# Side-chain swaps in a nanobody directed at glutaredoxin

The target is a eukaryotic glutaredoxin. Its site is a mostly helical surface bordered by loops, with a hydrophobic patch lying beside a cluster of acidic side chains.

Target sequence: MADEEALKAAYSAKVVVLYTSYVSNQLFEVAWRKLETTLDGRRVAFTKIDGAAPEHKALRTKLWEISGKRDYPQVFVDGAYQGGMDDIQELIESGQFNDIFGKYVEQ

Starting nanobody, 117 residues: QVQLQESGGGLVQPGGSLRLSCAASGSTFSTLAFGWYRQAPGKQRELVAAIFSKGTTHYADSVKGRFTISRDNAKNTVYLQMNSLKPEDTAVYYCTALDMSSGDDYWGQGTQVTVSS

The two are predicted to dock like this:
């Protein structure tokens, strides 16, 4: 059994992006790269977690439980699922990005 | 399972236009991501354009401003509008689909595009 408090600390009070280095189709890479470029360009501090890494299996499982999805990439802010690449783009276009990510933007 | 059938390839003069279609069957179209790859003789296959389930697009630098990818969820079809075609666009074009939740991908058989006088 994974230590629940240790897992919670891994995604609390931060932005976490769950991605995969195991790429069966280049479209996975495109989605992750666009998301990464978007967050970096807006100077969001985030932790990226490779769901393909064996040491992240417990965390990946917990994050998938929170989101209810097994796709990639997935973005979490303070432990709350915010979506994948398309969803973050929608937040930007609707003007909601800073409401969700603003406290993690580096100055 | 998803089956993909490309159409719309052919011979066109430099500066001309073609529209490729990729008809998809066998699964929920609206949740899939789609892409167009091309492969010219003696070259590695390259991703040309992609469109994701909610409409976000991506283009290779070599085709930006000339090619437009789109999807019609009602017709289960993805399109590639190719304008201002150049001889270097000559290739076999392949449609691909990806189920982002399972990681399963699917490929069409390809359609030839030839840009020549």
């Amino acid at each position: 059994m994974a230590d629940e408090e240790a897992l919670k600390a891994a995604y609390s009070a931060k932005v976490v992006v769950l991605y995969t280095s195991y790429v069966s189709n280049q479209l996975f890479e495109v989605a992750w790269r666009k998301l990464e470029t978007t967050l970096d360009g807006r100077r969001v501090a985030f932790t990226k977690i490779d769901g393909a890494a064996p040491e992240h299996k417990a965390l990946r499982t917990k994050l998938w439980e929170i989101s209810g999805k097994r796709d990639y990439p997935q973005v979490f802010v303070d432990g709350a699922y915010q979506g994948g690449m398309d969803d973050i783009q929608e937040l930007i276009e609707s003007g909601q990005f800073n409401d969700i990510f603003g406290k993690y933007v580096e100055q | 399972q998803v089956q993909l059938q490309e159409s719309g390839g052919g011979l066109v003069q430099p500066g001309g236009s073609l529209r490729l279609s990729c008809a998809a069957s066998g699964s929920t179209f609206s949740t899939l991501a789609f892409g167009w790859y091309r492969q010219a003789p003696g070259k590695q296959r390259e991703l040309v354009a992609a469109i994701f389930s909610k409409g976000t697009t991506h283009y290779a630098d070599s085709v930006k401003g000339r090619f437009t990818i789109s999807r019609d969820n009602a017709k289960n079809t993805v399109y590639l509008q190719m304008n201002s075609l150049k001889p270097e666009d000559t290739a076999v074009y392949y449609c691909t689909a990806l189920d982002m939740s399972s990681g399963d991908d699917y490929w069409g058989q390809g359609t030839q595009v030839t840009v020549s006088s």

All structures and outcomes described here are computed predictions, not experimental measurements. Residues are numbered sequentially along each chain, not by an antibody scheme.

In the starting complex, binder F52 in CDR2 lies across target L27, V30, A31 and M85, while binder K54 and T56 both reach target D86. From CDR3, L98 and M100 meet target F28, and framework residues Y37 and L47 contact target Q26. Each mutant is built on and compared with the template, the best design so far.

## D99→A

D99→A is predicted to be neutral for binding. The CDR3 aspartate only grazes target F28, and alanine makes no lasting contact, so there appears to be little to lose. A salt bridge forms elsewhere, between binder K54 and target E90, without evident benefit. The template keeps D99.

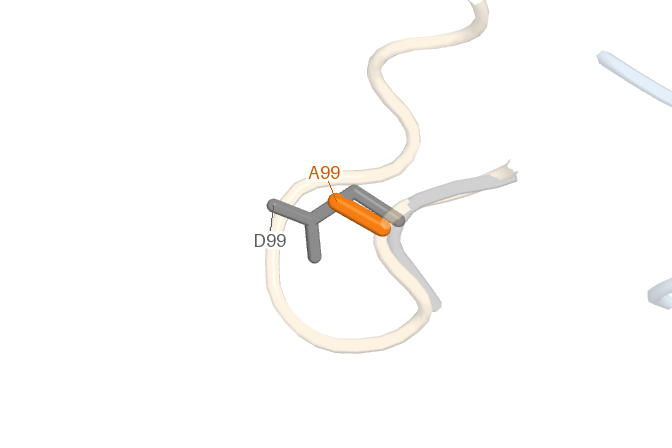
Binder swap D99→A, with the old side chain gray and the new one orange; target residues, blue in the close-ups, are too distant to appear here. Throughout, dashed lines are the polar contacts of just the one model drawn; a bond that most other predictions lack is treated as absent in the text.

## K54→Y and L98→Y

The variant with K54→Y and L98→Y is a weaker predicted binder than the template. Y54 still rests against target D86 but loses the backbone hydrogen bond to it and the salt bridge to D87. Y98 meets target N25, L27 and F28, as leucine does. Either the lost charge or the bulkier ring at 98 could be responsible, and neither swap is kept.

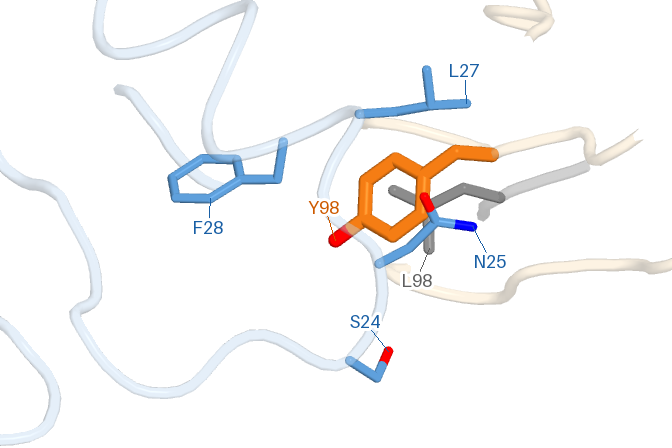
Binder swap L98→Y beside target S24, N25, L27 and F28.

## S102→T

With S102→T, computed association is on par with the template. Neither residue holds a steady target contact from this CDR3 position, so the extra methyl group probably has nothing to engage. S102 stays.

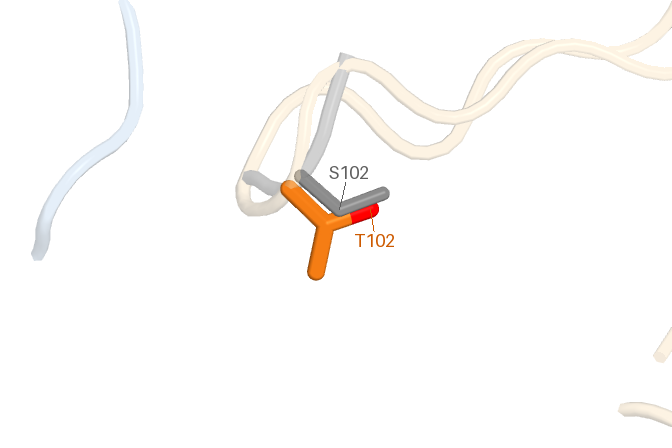
Binder swap S102→T, with no target residue near enough to draw.

## S53→P and T56→V

The binder with S53→P and T56→V is expected to bind more avidly than the template. Within CDR2, position 53 only brushes target D86 before and after. V56 gives up threonine's hydrogen bond to target D86 but nestles against D86 and Q89 as well as K34 and M85. Binder K54 also gains contact and a salt bridge with target E90.

Valine may better suit the methionine and the nonpolar stem of the target's lysine, and proline may stiffen the loop, but their contributions cannot be separated. Both enter the template.

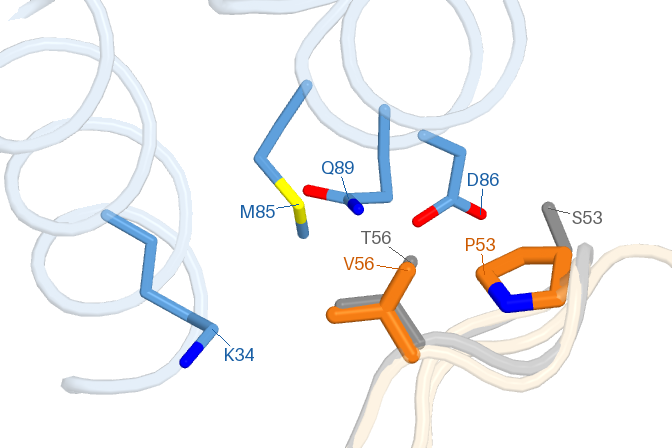
Binder swaps T56→V and S53→P with target K34, M85, D86 and Q89.

## V56→A and L98→E

V56→A with L98→E is flagged as far looser than the template in predicted binding. No reliable bound arrangement emerges, so the new contacts are unknown. Plausibly, alanine is too short to replace valine, and glutamate puts a charge against the nonpolar target L27 and F28. The pair is discarded.

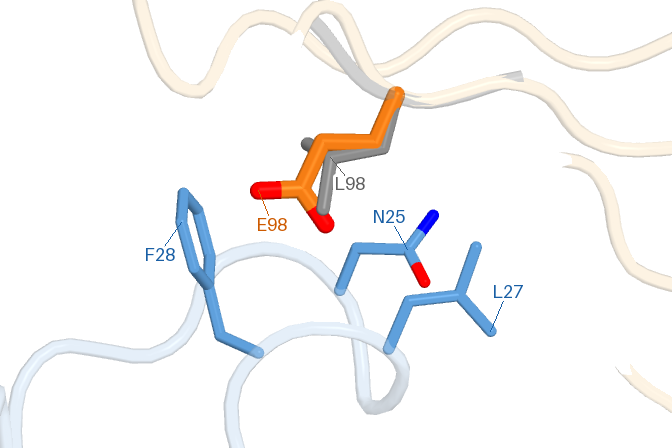
Binder swap L98→E, laid onto the earlier design's pose, with target N25, L27 and F28.

## F34→G and L98→Y

Grafting F34→G and L98→Y onto the template greatly loosens its modelled grip. Binder F34 in CDR1 hardly reaches target L27, and glycine makes no steady contact, while Y98 retains leucine's partners. These contacts do not explain so large a loss. Removing the phenylalanine may undermine the nanobody's core, although the tyrosine may also contribute. Neither swap is retained.

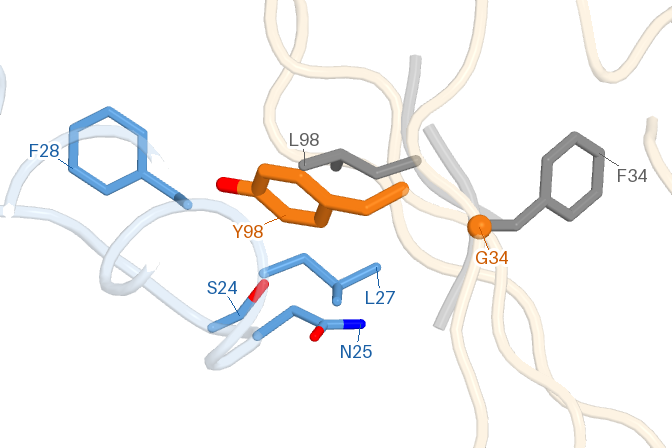
Binder swaps L98→Y and F34→G with target S24, N25, L27 and F28.

## P53→W

For predicted binding, P53→W is strongly detrimental. Where proline skims target D86, tryptophan presses against it and adds a backbone hydrogen bond, and binder Y37 gains a hydrogen bond to target N25. The contacts therefore do not account for the result; the large ring may strain CDR2. P53 remains.

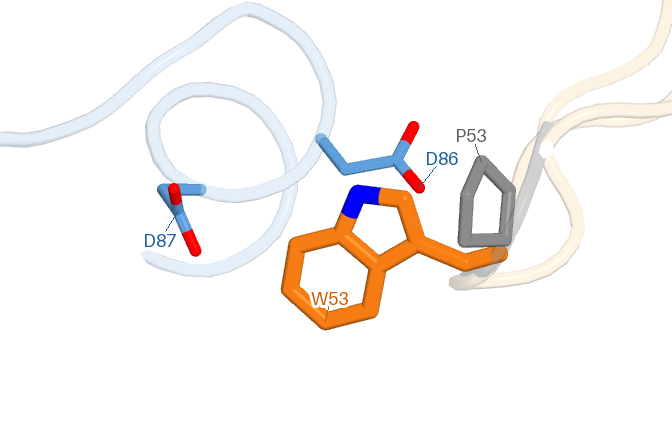
Binder swap P53→W near target D86 and D87.

## G103→H

The G103→H variant is predicted to be a stronger binder than the template. Glycine at this CDR3 position offers only a backbone hydrogen bond to target S24. Histidine instead lies against target F28 and Y72 and hydrogen-bonds to the backbone of R70.

A ring that combines aromatic contact with hydrogen bonding seems well suited to this edge of the site. That apparently outweighs the loss of binder Y37's contacts with target Q26 and of binder T96's hydrogen bond to target N25. H103 is carried forward.

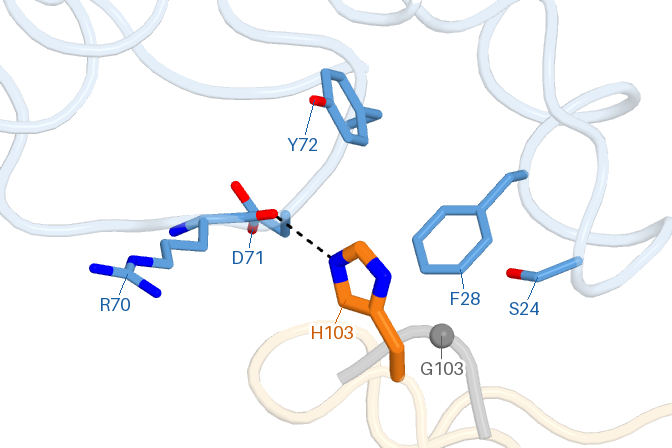
Binder swap G103→H among target S24, F28, R70, D71 and Y72.

## G35→A

For the binder carrying G35→A, computed association is favored over the template. The CDR1 glycine scarcely reaches target L27, whereas alanine sits against it, and binder A50 now does too. A hydrogen bond from binder Y37 to target Q26 is absent in this mutant. The added methyl group probably fills a small gap beside the leucine, and A35 joins the template.

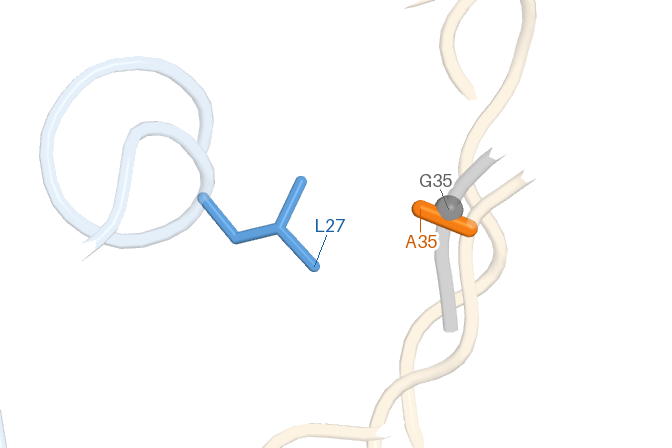
Binder swap G35→A next to target L27.

## G55→F and D105→T

With G55→F and D105→T, the binder is expected to bind about as avidly as the template. Position 55 in CDR2 has no stable target contact with either residue. In CDR3, threonine preserves aspartate's hydrogen bond to target N25, suggesting that the charge is dispensable. Binder Y37 hydrogen-bonds to target Q26 again, with no clear net gain. The template is unchanged.

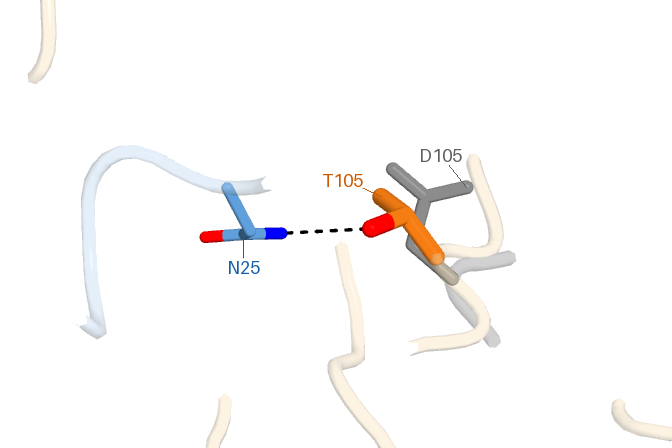
Binder swap D105→T with target N25.

## L98→F and S101→T

The prediction for L98→F with S101→T is looser binding than the template. Phenylalanine covers the same target residues as leucine, N25, L27 and F28. In CDR3, S101 grazes target R70 and D71, and T101 only D71. Binder D105 loses its hydrogen bond to target N25, perhaps because the larger ring disturbs that corner, though neither swap is tested alone. Both are dropped.

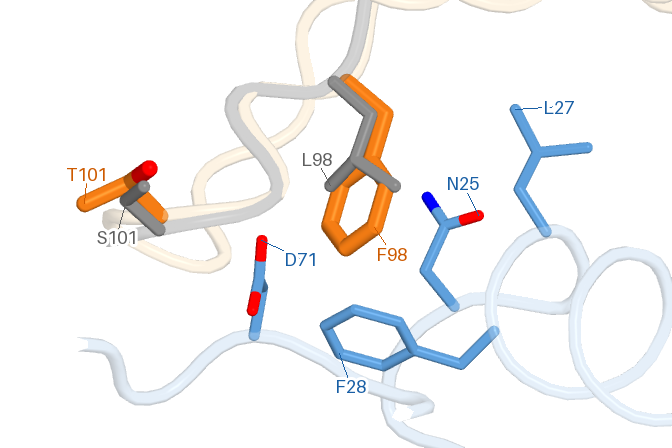
Binder swaps L98→F and S101→T with target N25, L27, F28 and D71.

## V56→K

Placing V56→K on the template loosens its predicted grip. Lysine keeps contact with target K34 and M85 but loses D86 and Q89. A long, flexible chain probably fills this niche less well than compact valine, and it brings a positive charge toward target K34. V56 stays.

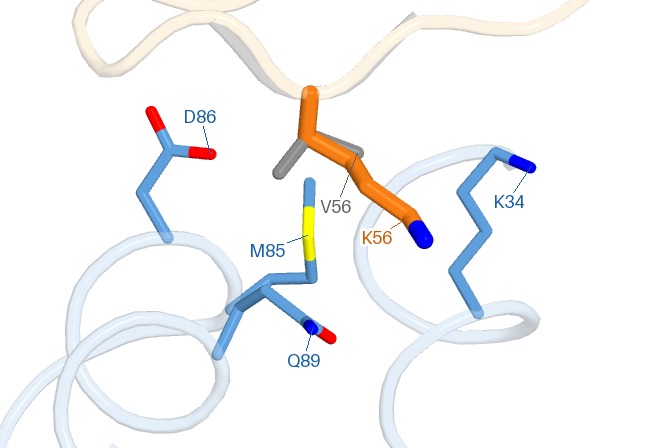
Binder swap V56→K with target K34, M85, D86 and Q89.

## A50→P

For modelled binding, A50→P is neutral. Both residues touch target L27 from the start of CDR2, so either small nonpolar side chain appears adequate. The template retains A50.

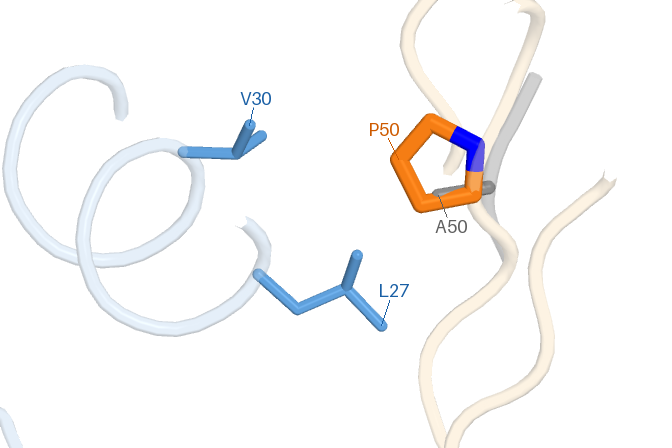
Binder swap A50→P beside target L27 and V30.

## S101→G

The S101→G variant is essentially no different from the template in predicted binding. Serine and glycine alike make only glancing contact with target R70 and D71, suggesting that the hydroxyl adds little. The swap is not adopted.

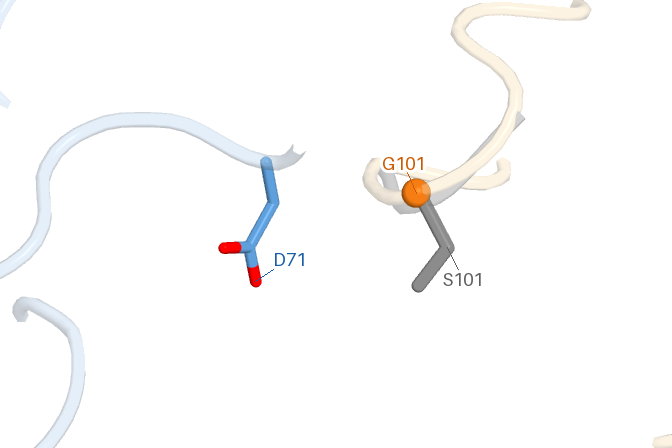
Binder swap S101→G near target D71.

## V56→D

With V56→D, computed association is strongly disfavored relative to the template. Aspartate forms a salt bridge with target K34 and still touches M85, but it loses Q89 and sits close to the like charge of D86. Binder H58 also loses contact with target K34. Repulsion and the cost of burying a charge probably exceed the value of the salt bridge. Valine is retained.

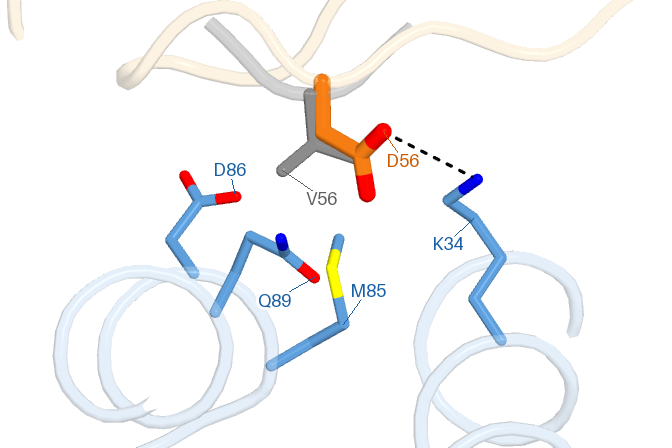
Binder swap V56→D with target K34, M85, D86 and Q89.

## F52→L and H58→L

The binder with F52→L and H58→L, both in CDR2, is expected to bind far less avidly than the template. L58 keeps histidine's contacts with target V30 and K34. L52 reaches target M85 and D86 but no longer covers L27, V30 or A31.

Neighbouring contacts shift too. Binder L47 trades target Q26 and L27 for V30, binder Y37 meets target Q26, and binder V56 loses target M85 while gaining a backbone hydrogen bond to D86. Loss of the phenyl ring is a plausible cause, but the pair does not isolate it. Neither swap is kept.

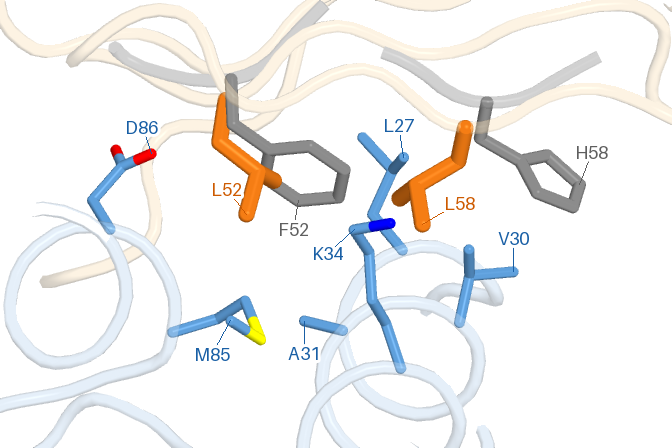
Binder swaps F52→L and H58→L with target L27, V30, A31, K34, M85 and D86.

## Final design: G35→A, S53→P, T56→V and G103→H

The best design carries these four swaps. It is predicted to bind far better than the starting nanobody, and its interface is modelled with confidence.

Final sequence: QVQLQESGGGLVQPGGSLRLSCAASGSTFSTLAFAWYRQAPGKQRELVAAIFPKGVTHYADSVKGRFTISRDNAKNTVYLQMNSLKPEDTAVYYCTALDMSSHDDYWGQGTQVTVSS

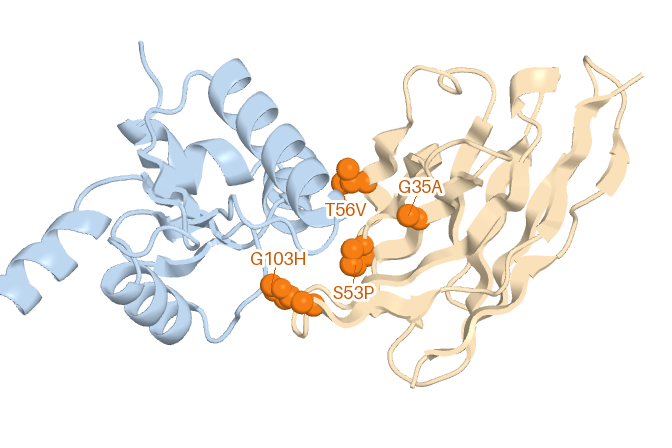
The whole final complex, with the target pale blue, the binder pale orange and the side chains that differ from the start as orange spheres.

## What the predictions favor

The predictions favor close nonpolar cover of target L27, F28, V30, A31 and M85. Binder F52 spans much of this patch, supported by L47, H58, L98 and M100, with alanine at 35 and alanine or proline at 50 fitting beside target L27. At binder position 56, compact, uncharged valine, introduced together with P53, fares better than lysine and much better than aspartate.

Around the rim, the favored design sets binder K54 against target D86, D87 and E90, and binder H103 against target F28, Y72 and the R70 backbone. A hydrogen-bonding side chain at binder position 105 meets target N25. Binder positions 55, 99, 101 and 102 have little target contact and show no gain from the swaps tried.

The predictions argue against a charge at binder position 56 and tryptophan at 53. On the less direct evidence of paired swaps, they also favor keeping binder F34, F52, K54 and H58, and leaving leucine at 98 instead of an aromatic or acidic side chain.